The target is a nucleotide modification associated domain-containing protein from Blattabacterium cuenoti, or possibly one domain of it.

Target sequence: MDLIFEKCKKLFLEKLEDYDLSWIFLKENSIIDQIFIKIFRIKNIKIKKSQSVIEEEIIDTYIDIINYIIILLIKLYVKKKQMEKVINHNNIINLYNKKVEVIKNCMKNNLYKKKFSSIEDLFKEISYLKNHKEIFFSYEKLKKVLLIILKGTLKLLENKK

The starting design is a 63-residue minibinder: DPELDRFAAARFRRFRRELRRTKDPRERRKIFRRMRFMIRVLAREGYDPAVIEILRRLFRALQ

Co-folded model of the target and the binder:
């Protein structure tokens, strides 16, 4: 679990250096679309069978999904707290670290038991979110669905599925 | 969204201030790349075309 989050943070910091805070201007549905595309990519990769290259690409794709969800959670928090004007690299890194700690605690805590046995289960969840725009009008509903997808993603990656 | 347009303009002005303070050509090129990328994201996300065109014109004038 900690190795997964180390990879996620390394990639997040690289993107922050390259693109600054431009991800703030990505609309919520654009981020959801990227998560959907990445989940769909994993489904397609599993049809193709070149063992070592495919495994690395799947791991990297899961890392991308995790970071897109964390970025969206940060965006929702920043919007709710009306913090857009005070955002800089340092407080975004602090927010990222705080979100990771909350997620780690949620993973230890068996509060939500939705079983994710395969990438198909993630695909169902993200497809549901894409098709139910009413969820986007509730911070609490959207946050909950995102945390469910994130937990499922982490479980699949940890179990190499 | 007028609030997001104002935020984009504020971020662009912040980049301009960074350029005024930055002498190193390598660091200046990095700031230009970040500004260009921000404008590309705004265009792809369907922000107000008039605001995007103003930012493009201001960006060209800085080069």
């Amino acid at each position: 679990m900690d190795l997964i989050f180390e990879k996620c943070k390394k990639l997040f910091l690289e993107k922050l250096e390259d693109y600054d805070l431009s991800w703030i201007f990505l609309k919520e549905n654009s981020i959801i679309d990227q998560i959907f595309i990445k989940i769909f990519r994993i489904k397609n990769i599993k049809i193709k069978k070149s063992q070592s290259v495919i495994e690395e690409e799947i791991i990297d794709t899961y890392i991308d999904i995790i970071n897109y969800i964390i970025i969206l959670l940060i965006k929702l928090y920043v919007k709710k707290k009306q913090m857009e004007k005070v955002i800089n690299h340092n407080n975004i890194i602090n927010l990222y670290n705080k979100k990771v700690e909350v997620i780690k605690n949620c993973m230890k805590n068996n509060l939500y038991k939705k079983k994710f046995s395969s990438i198909e289960d993630l695909f169902k969840e993200i497809s549901y979110l894409k098709n139910h725009k009413e969820i986007f009008f509730s911070y609490e509903k959207l946050k909950k669905v995102l945390l469910i997808i994130l937990k499922g993603t982490l479980k699949l990656l940890e179990n190499k599925k | 969204d007028p609030e997001l347009d104002r935020f984009a303009a504020a971020r662009f002005r912040r980049f301009r201030r960074e350029l005024r303070r930055t002498k190193d050509p390598r660091e200046r090129r990095k700031i230009f790349r970040r500004m260009r990328f921000m404008i590309r994201v705004l265009a792809r996300e369907g922000y107000d075309p008039a605001v995007i065109e103003i930012l493009r014109r201001l960006f060209r004038a800085l080069q």

The site is a stretch of helix and loop running from target Glu17 to Ser30, with Glu84 nearby. It has an acidic end (Glu17, Asp18, Asp20) and a hydrophobic patch (Ile24, Phe25, Leu26), and the binder meets it with two helices and a loop.

Every structure and binding outcome here is a prediction, with no measurement behind it. Each variant is made from the best design so far, the incumbent, and compared with it.

R11A shortens binder Arg11, which sits in helix 1, forms a salt bridge with target Asp20 and packs on Phe25. Introducing it is predicted to lower binding. Ala11 still touches Phe25 but cannot pair with Asp20, so the missing salt bridge is the likely cost. Arg11 stays.

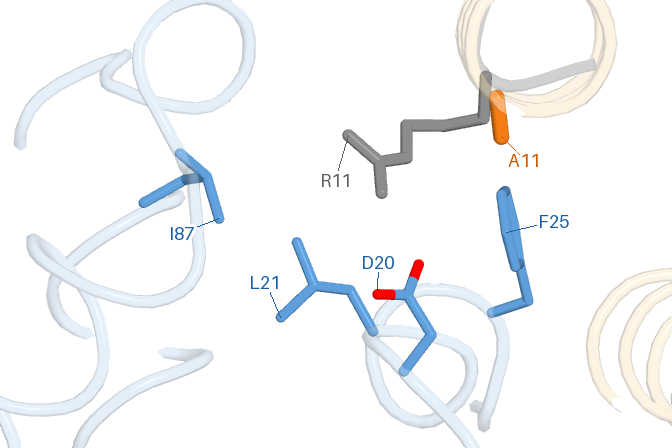
R11A beside target Asp20, Leu21, Phe25 and Ile87, with the old side chain gray, the new one orange and target residues blue. Each close-up shows one of several predicted models, with close polar atoms joined by dashes; the description keeps to bonds found in a majority of the models.

L4E puts an acid in place of binder Leu4, a helix 1 residue that only grazes target Phe25. The predicted outcome is essentially no change in affinity. Glu4 forms a salt bridge with target Lys27, and binder Arg11 gains a hydrogen bond to the backbone of target Ile87. Binder Glu45 now packs on Lys27 but loses the hydrogen bond its own backbone made to that residue. The gains and the loss may cancel, and the edit is not kept.

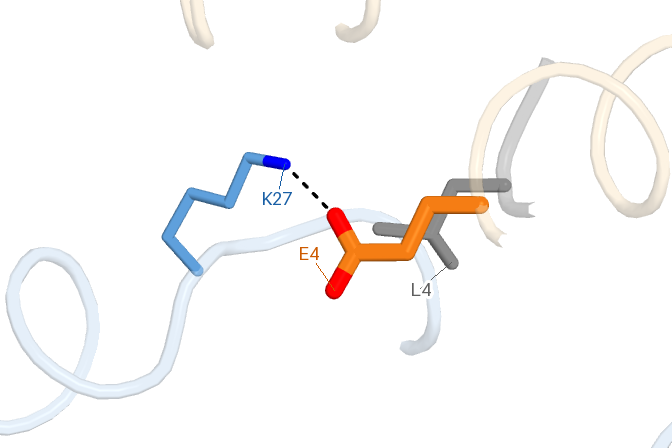
L4E beside target Lys27.

R34H changes binder Arg34 in helix 2, which forms a salt bridge with target Glu17, hydrogen-bonds to its backbone and packs on Asp20. Versus the incumbent, the variant is predicted to bind about equally well. His34 hydrogen-bonds to the backbones of target Glu17 and Asp18 and packs on Tyr19 and Asp20, which may make up for the lost salt bridge. The incumbent stands.

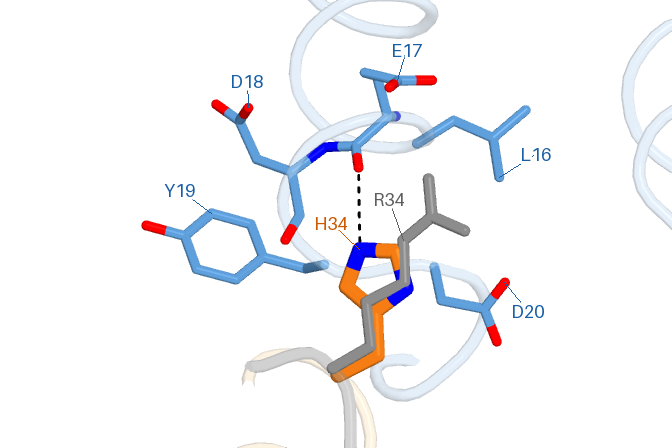
R34H among target Leu16, Glu17, Asp18, Tyr19 and Asp20.

K30E reverses the charge of binder Lys30, a helix 2 residue paired with target Glu17. The modelled interaction loses a great deal of strength, and no reliable bound arrangement emerges. A carboxylate facing target Glu17 and Asp18 would plausibly turn attraction into repulsion. Lys30 is retained.

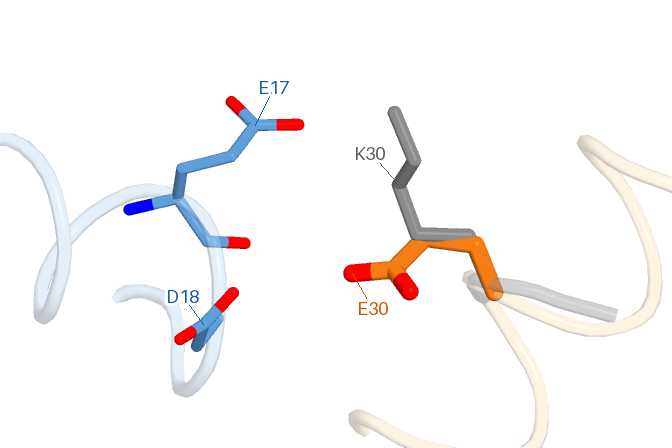
K30E overlaid on the incumbent's pose, near target Glu17 and Asp18.

E45F places an aromatic ring at binder Glu45 in helix 2. The glutamate packs on target Leu26, hydrogen-bonds to Ser30 and to the backbone of Lys27, and bonds to Lys27 through its own backbone as well. The variant shows greatly reduced predicted binding, and its placement on the target is uncertain. Phenylalanine has no side-chain hydrogen-bond acceptor, which probably matters here. The edit is dropped.

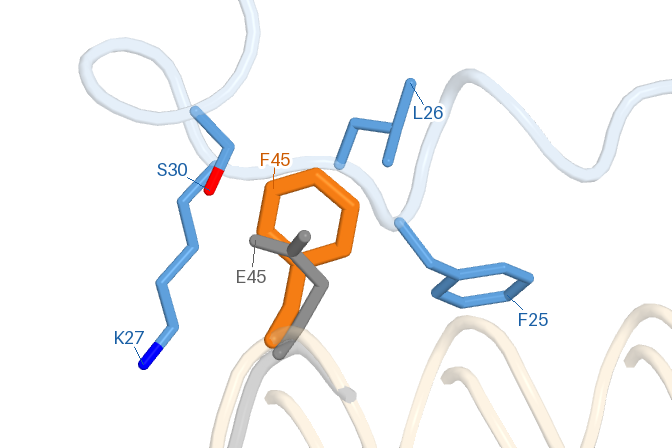
E45F overlaid on the incumbent's pose, near target Phe25, Leu26, Lys27 and Ser30.

E45R gives the same position, facing target Leu26, Lys27 and Ser30, a long positive side chain. Introducing it is expected to lower binding sharply, again without a dependable model of the complex. Arginine donates hydrogen bonds where glutamate accepts them, and it brings a like charge toward Lys27. Both replacements are consistent with a need for an acceptor, and Glu45 stays.

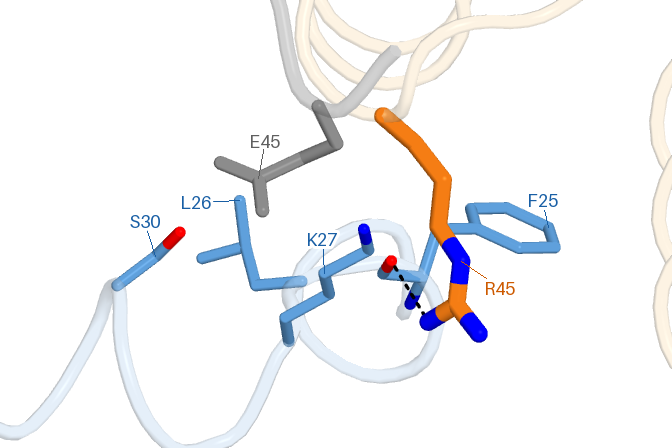
E45R near target Phe25, Leu26, Lys27 and Ser30.

V41I adds a carbon to binder Val41, which packs from helix 2 on target Phe25 and Leu26. The prediction is for little or no change in affinity. Ile41 touches the same residues, and binder Phe7 picks up a contact with target Lys85. The patch seems to accept either branched hydrophobic side chain, and the incumbent keeps valine.

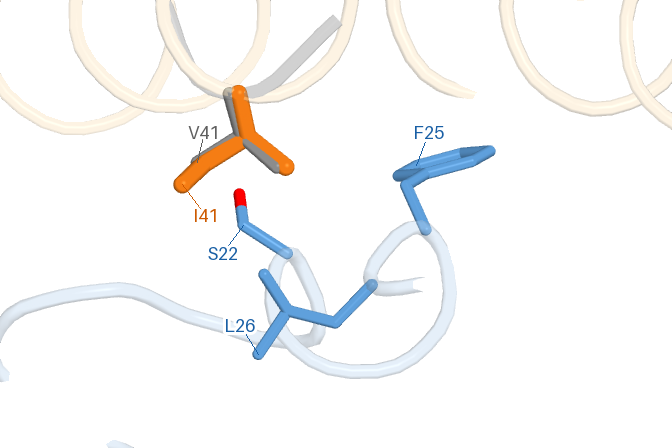
V41I beside target Ser22, Phe25 and Leu26.

K30Y swaps binder Lys30, the salt-bridge partner of target Glu17, for a neutral aromatic residue. Versus the incumbent, it is computed to bind far worse, with no trustworthy pose. Repulsion therefore cannot be the whole explanation at this position. Glutamate and tyrosine both remove a positive charge facing the target's acidic end, which may be the shared problem. Lys30 remains.

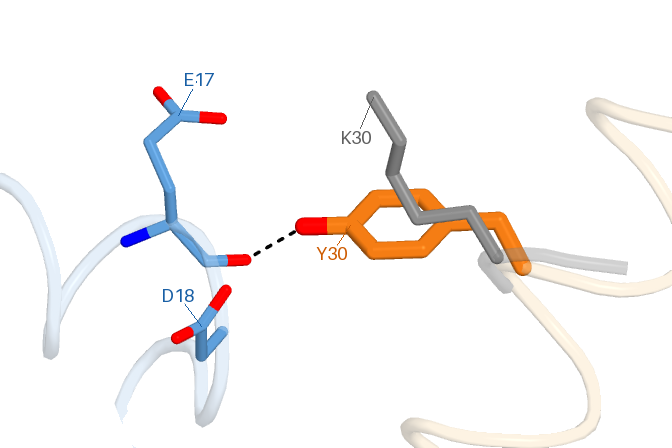
K30Y near target Glu17 and Asp18.

R14E reverses the charge of binder Arg14, a helix 1 residue that just brushes target Ile87. The predicted interaction gains strength, and the variant becomes the incumbent. Glu14 makes no lasting contact with the target. Binder Phe7 now packs on Ile87, while binder Arg11 no longer packs on Phe25. The contacts do not clearly explain the gain, though helix 1 may be settling differently.

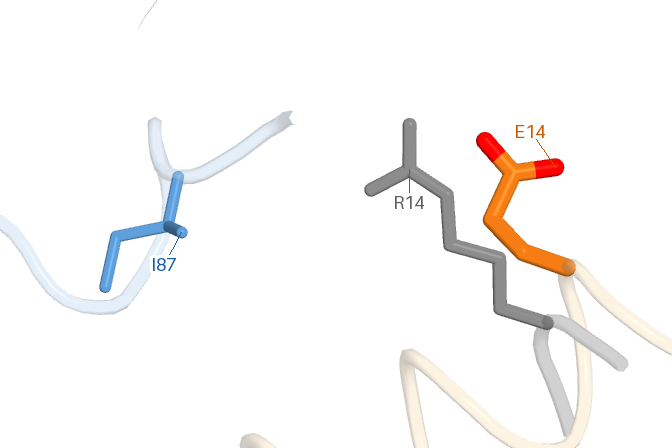
R14E near target Ile87.

E3Q neutralizes binder Glu3 in helix 1, which packs on target Glu84 and holds a like charge close to it. The variant shows roughly unchanged predicted binding. Gln3 removes the like charge but hardly touches Glu84, so any relief may be offset by lost packing. The edit is not carried forward.

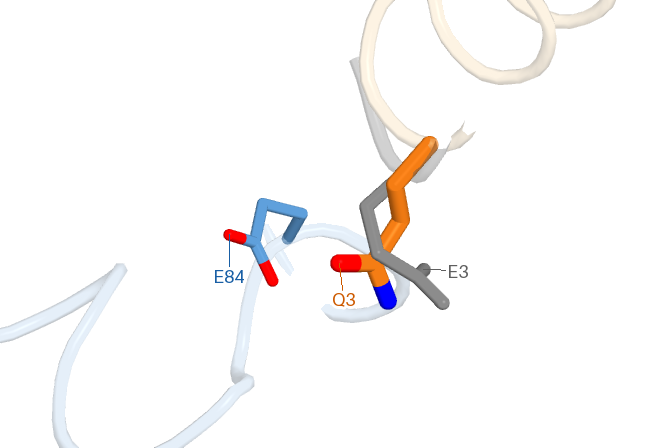
E3Q near target Glu84.

R34H is now made on the design carrying R14E, where binder Arg34 still bonds to target Glu17 and packs on Asp20. Introducing it here is predicted to lower binding greatly. The binder takes a different pose, with His34 packing on target Asn29 and Ser30 and hydrogen-bonding to Ser30 and Asp33. Arginine's hold on Glu17 may matter more once Arg14 is gone, so an edit tolerated in one design need not be tolerated in the next. Arg34 stays.

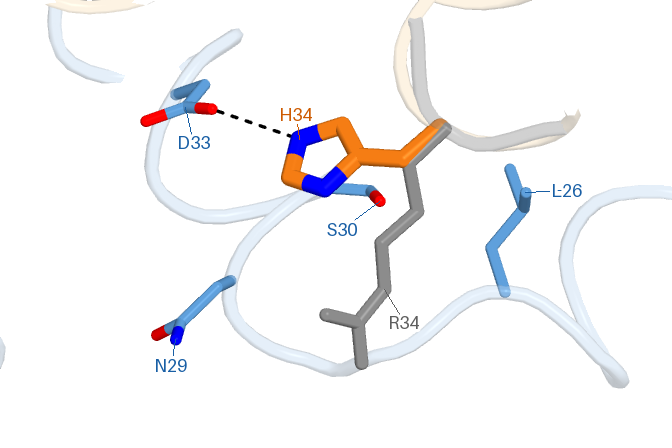
R34H near target Leu26, Asn29, Ser30 and Asp33, with the incumbent overlaid on the variant's pose.

A8R lengthens binder Ala8, which packs from helix 1 on target Phe25. The predicted outcome is a gain of affinity, and the edit joins R14E in the incumbent. Arg8 still packs on Phe25, where its longer side chain may cover more of the ring. Binder Phe7 gains packing on target Leu21, and binder Arg33 forms a salt bridge with target Asp18. Binder Lys30 loses its bridge to Glu17, so that particular pairing seems dispensable in this design.

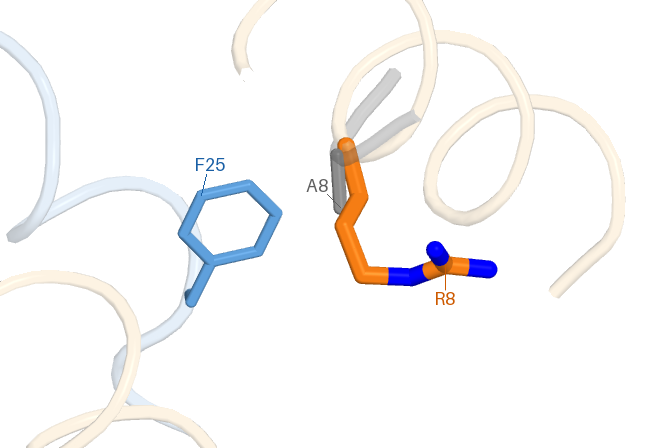
A8R beside target Phe25.

R11A is made on this new incumbent, in which binder Arg11 meets the target only through its salt bridge with Asp20. Versus the incumbent, the variant is expected to bind far worse, and it finds no convincing pose. The loss is larger than in the starting design and again points to the Asp20 pairing as an anchor. Arg11 is retained.

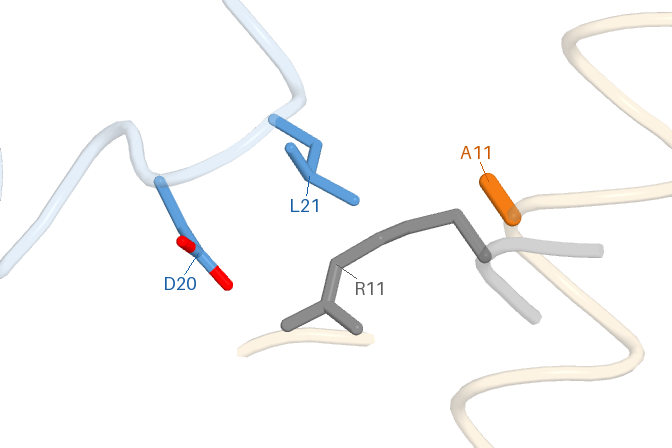
R11A near target Asp20 and Leu21.

A10R extends binder Ala10, a helix 1 residue with no stable target contact. The modelled interaction gains strength, and the edit is carried forward with R14E and A8R. Arg10 hydrogen-bonds to the backbones of target Glu84 and Ile87, while binder Arg33 loses its salt bridge with Asp18. Arginine is long and donates hydrogen bonds to carbonyl oxygens, so it probably fastens helix 1 to a segment alanine cannot reach.

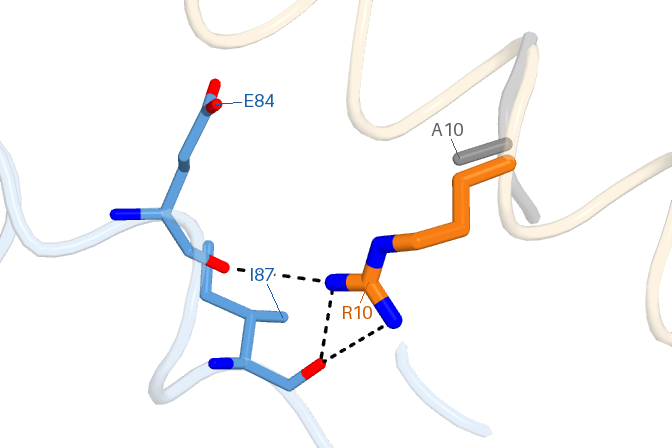
A10R beside target Glu84 and Ile87.

R34Y puts tyrosine at binder Arg34, which packs on target Glu17 and Asp20 and holds Glu17 by both a salt bridge and a bond to its backbone. The variant shows much reduced predicted binding and cannot be placed with confidence. Like histidine, tyrosine lacks arginine's full positive charge and flexible reach, which seem to count in the designs carrying R14E. The edit is dropped.

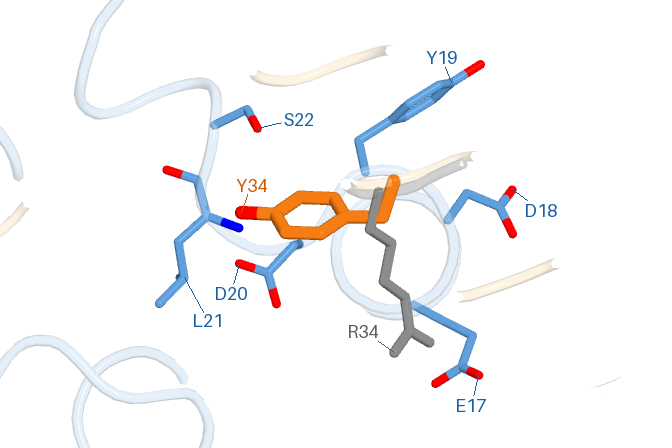
R34Y overlaid on the incumbent's pose, near target Glu17, Asp18, Tyr19, Asp20, Leu21 and Ser22.

E3Q is applied to the current incumbent, where binder Glu3 packs on target Glu84. The predicted outcome is no real change in affinity. Gln3 hydrogen-bonds to the backbone of target Lys79 and packs on Gln82 and Glu84, while binder Arg34 loses its packing on Glu17. This edge of the interface appears indifferent to acid or amide, and Glu3 stays.

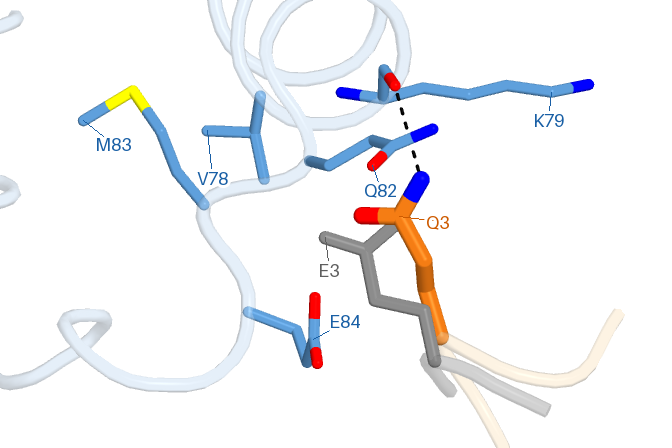
E3Q near target Val78, Lys79, Gln82, Met83 and Glu84.

F37H makes binder Phe37 more polar where it packs from helix 2 on target Tyr19 and Ser22. Versus the incumbent, it is predicted to bind about as well. His37 keeps the packing on Tyr19 and hydrogen-bonds to Ser22, apparently an even trade for the larger hydrophobic ring. The incumbent is unchanged.

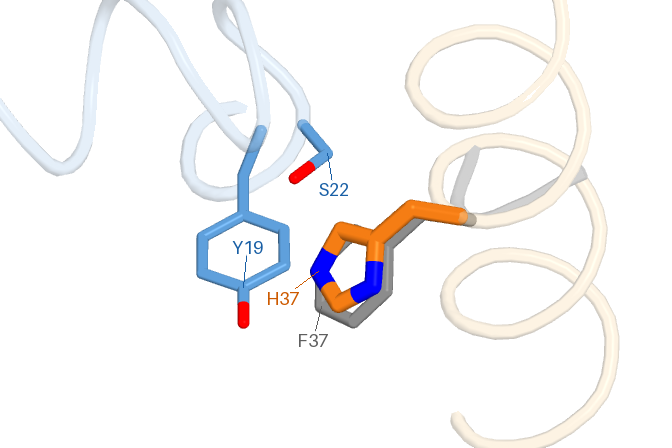
F37H beside target Tyr19 and Ser22.

L4E is made on the same incumbent, in which binder Leu4 lightly touches target Ile24 and Phe25. The computed interaction loses much of its strength. Glu4 forms a salt bridge, this time with target Lys75, so a new charge pair does not guarantee a gain. The contacts do not explain why an edit tolerated in the starting design costs so much here. Leu4 stays.

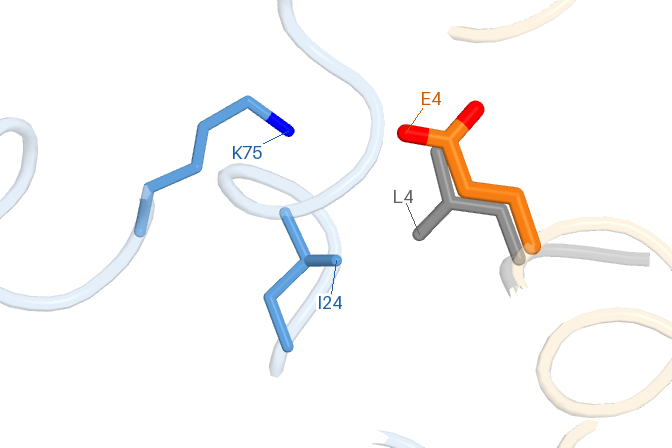
L4E near target Ile24 and Lys75.

The best design overall carries A8R, A10R and R14E. It is predicted to bind far better than the start, and its interface is modelled with confidence.

Final sequence: DPELDRFRARRFREFRRELRRTKDPRERRKIFRRMRFMIRVLAREGYDPAVIEILRRLFRALQ

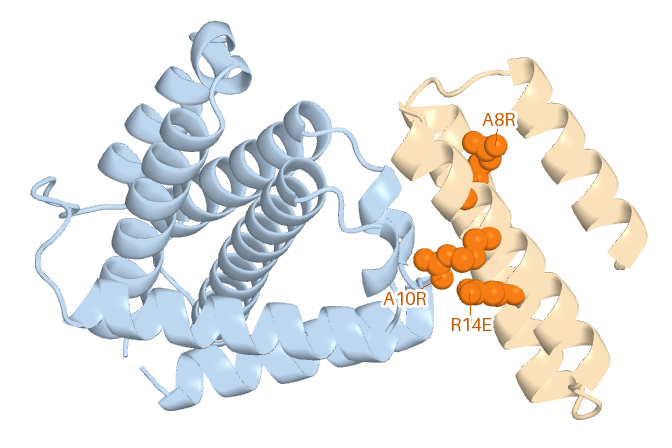
The final complex, with the target pale blue, the binder pale orange and the side chains that differ from the start as orange spheres.

For this target, the predictions favor a hydrophobic center with polar anchors around it. Binder Phe7, Arg8, Met38, Val41, Leu42 and Tyr47 surround target Phe25. Phe7 also covers target Leu21, Ile24 and Ile87, and binder Phe15 packs on Asp20. The anchors are Arg11 for target Asp20, Arg34 for Glu17, Arg10 for the backbone at Glu84 and Ile87, and Glu45 for Lys27 and Ser30. Lysine is favored at binder position 30, although its salt bridge is absent from the final model, and glutamate is favored over arginine at 14 without any steady contact.

The models leave room for glutamine at binder position 3, histidine at 37 and, at least in the starting design, isoleucine at 41. They argue against alanine at 11, glutamate or tyrosine at 30, and phenylalanine or arginine at 45. In the later designs they also disfavor histidine or tyrosine at 34 and glutamate at 4, so an edit that looks neutral is worth checking again after other positions change.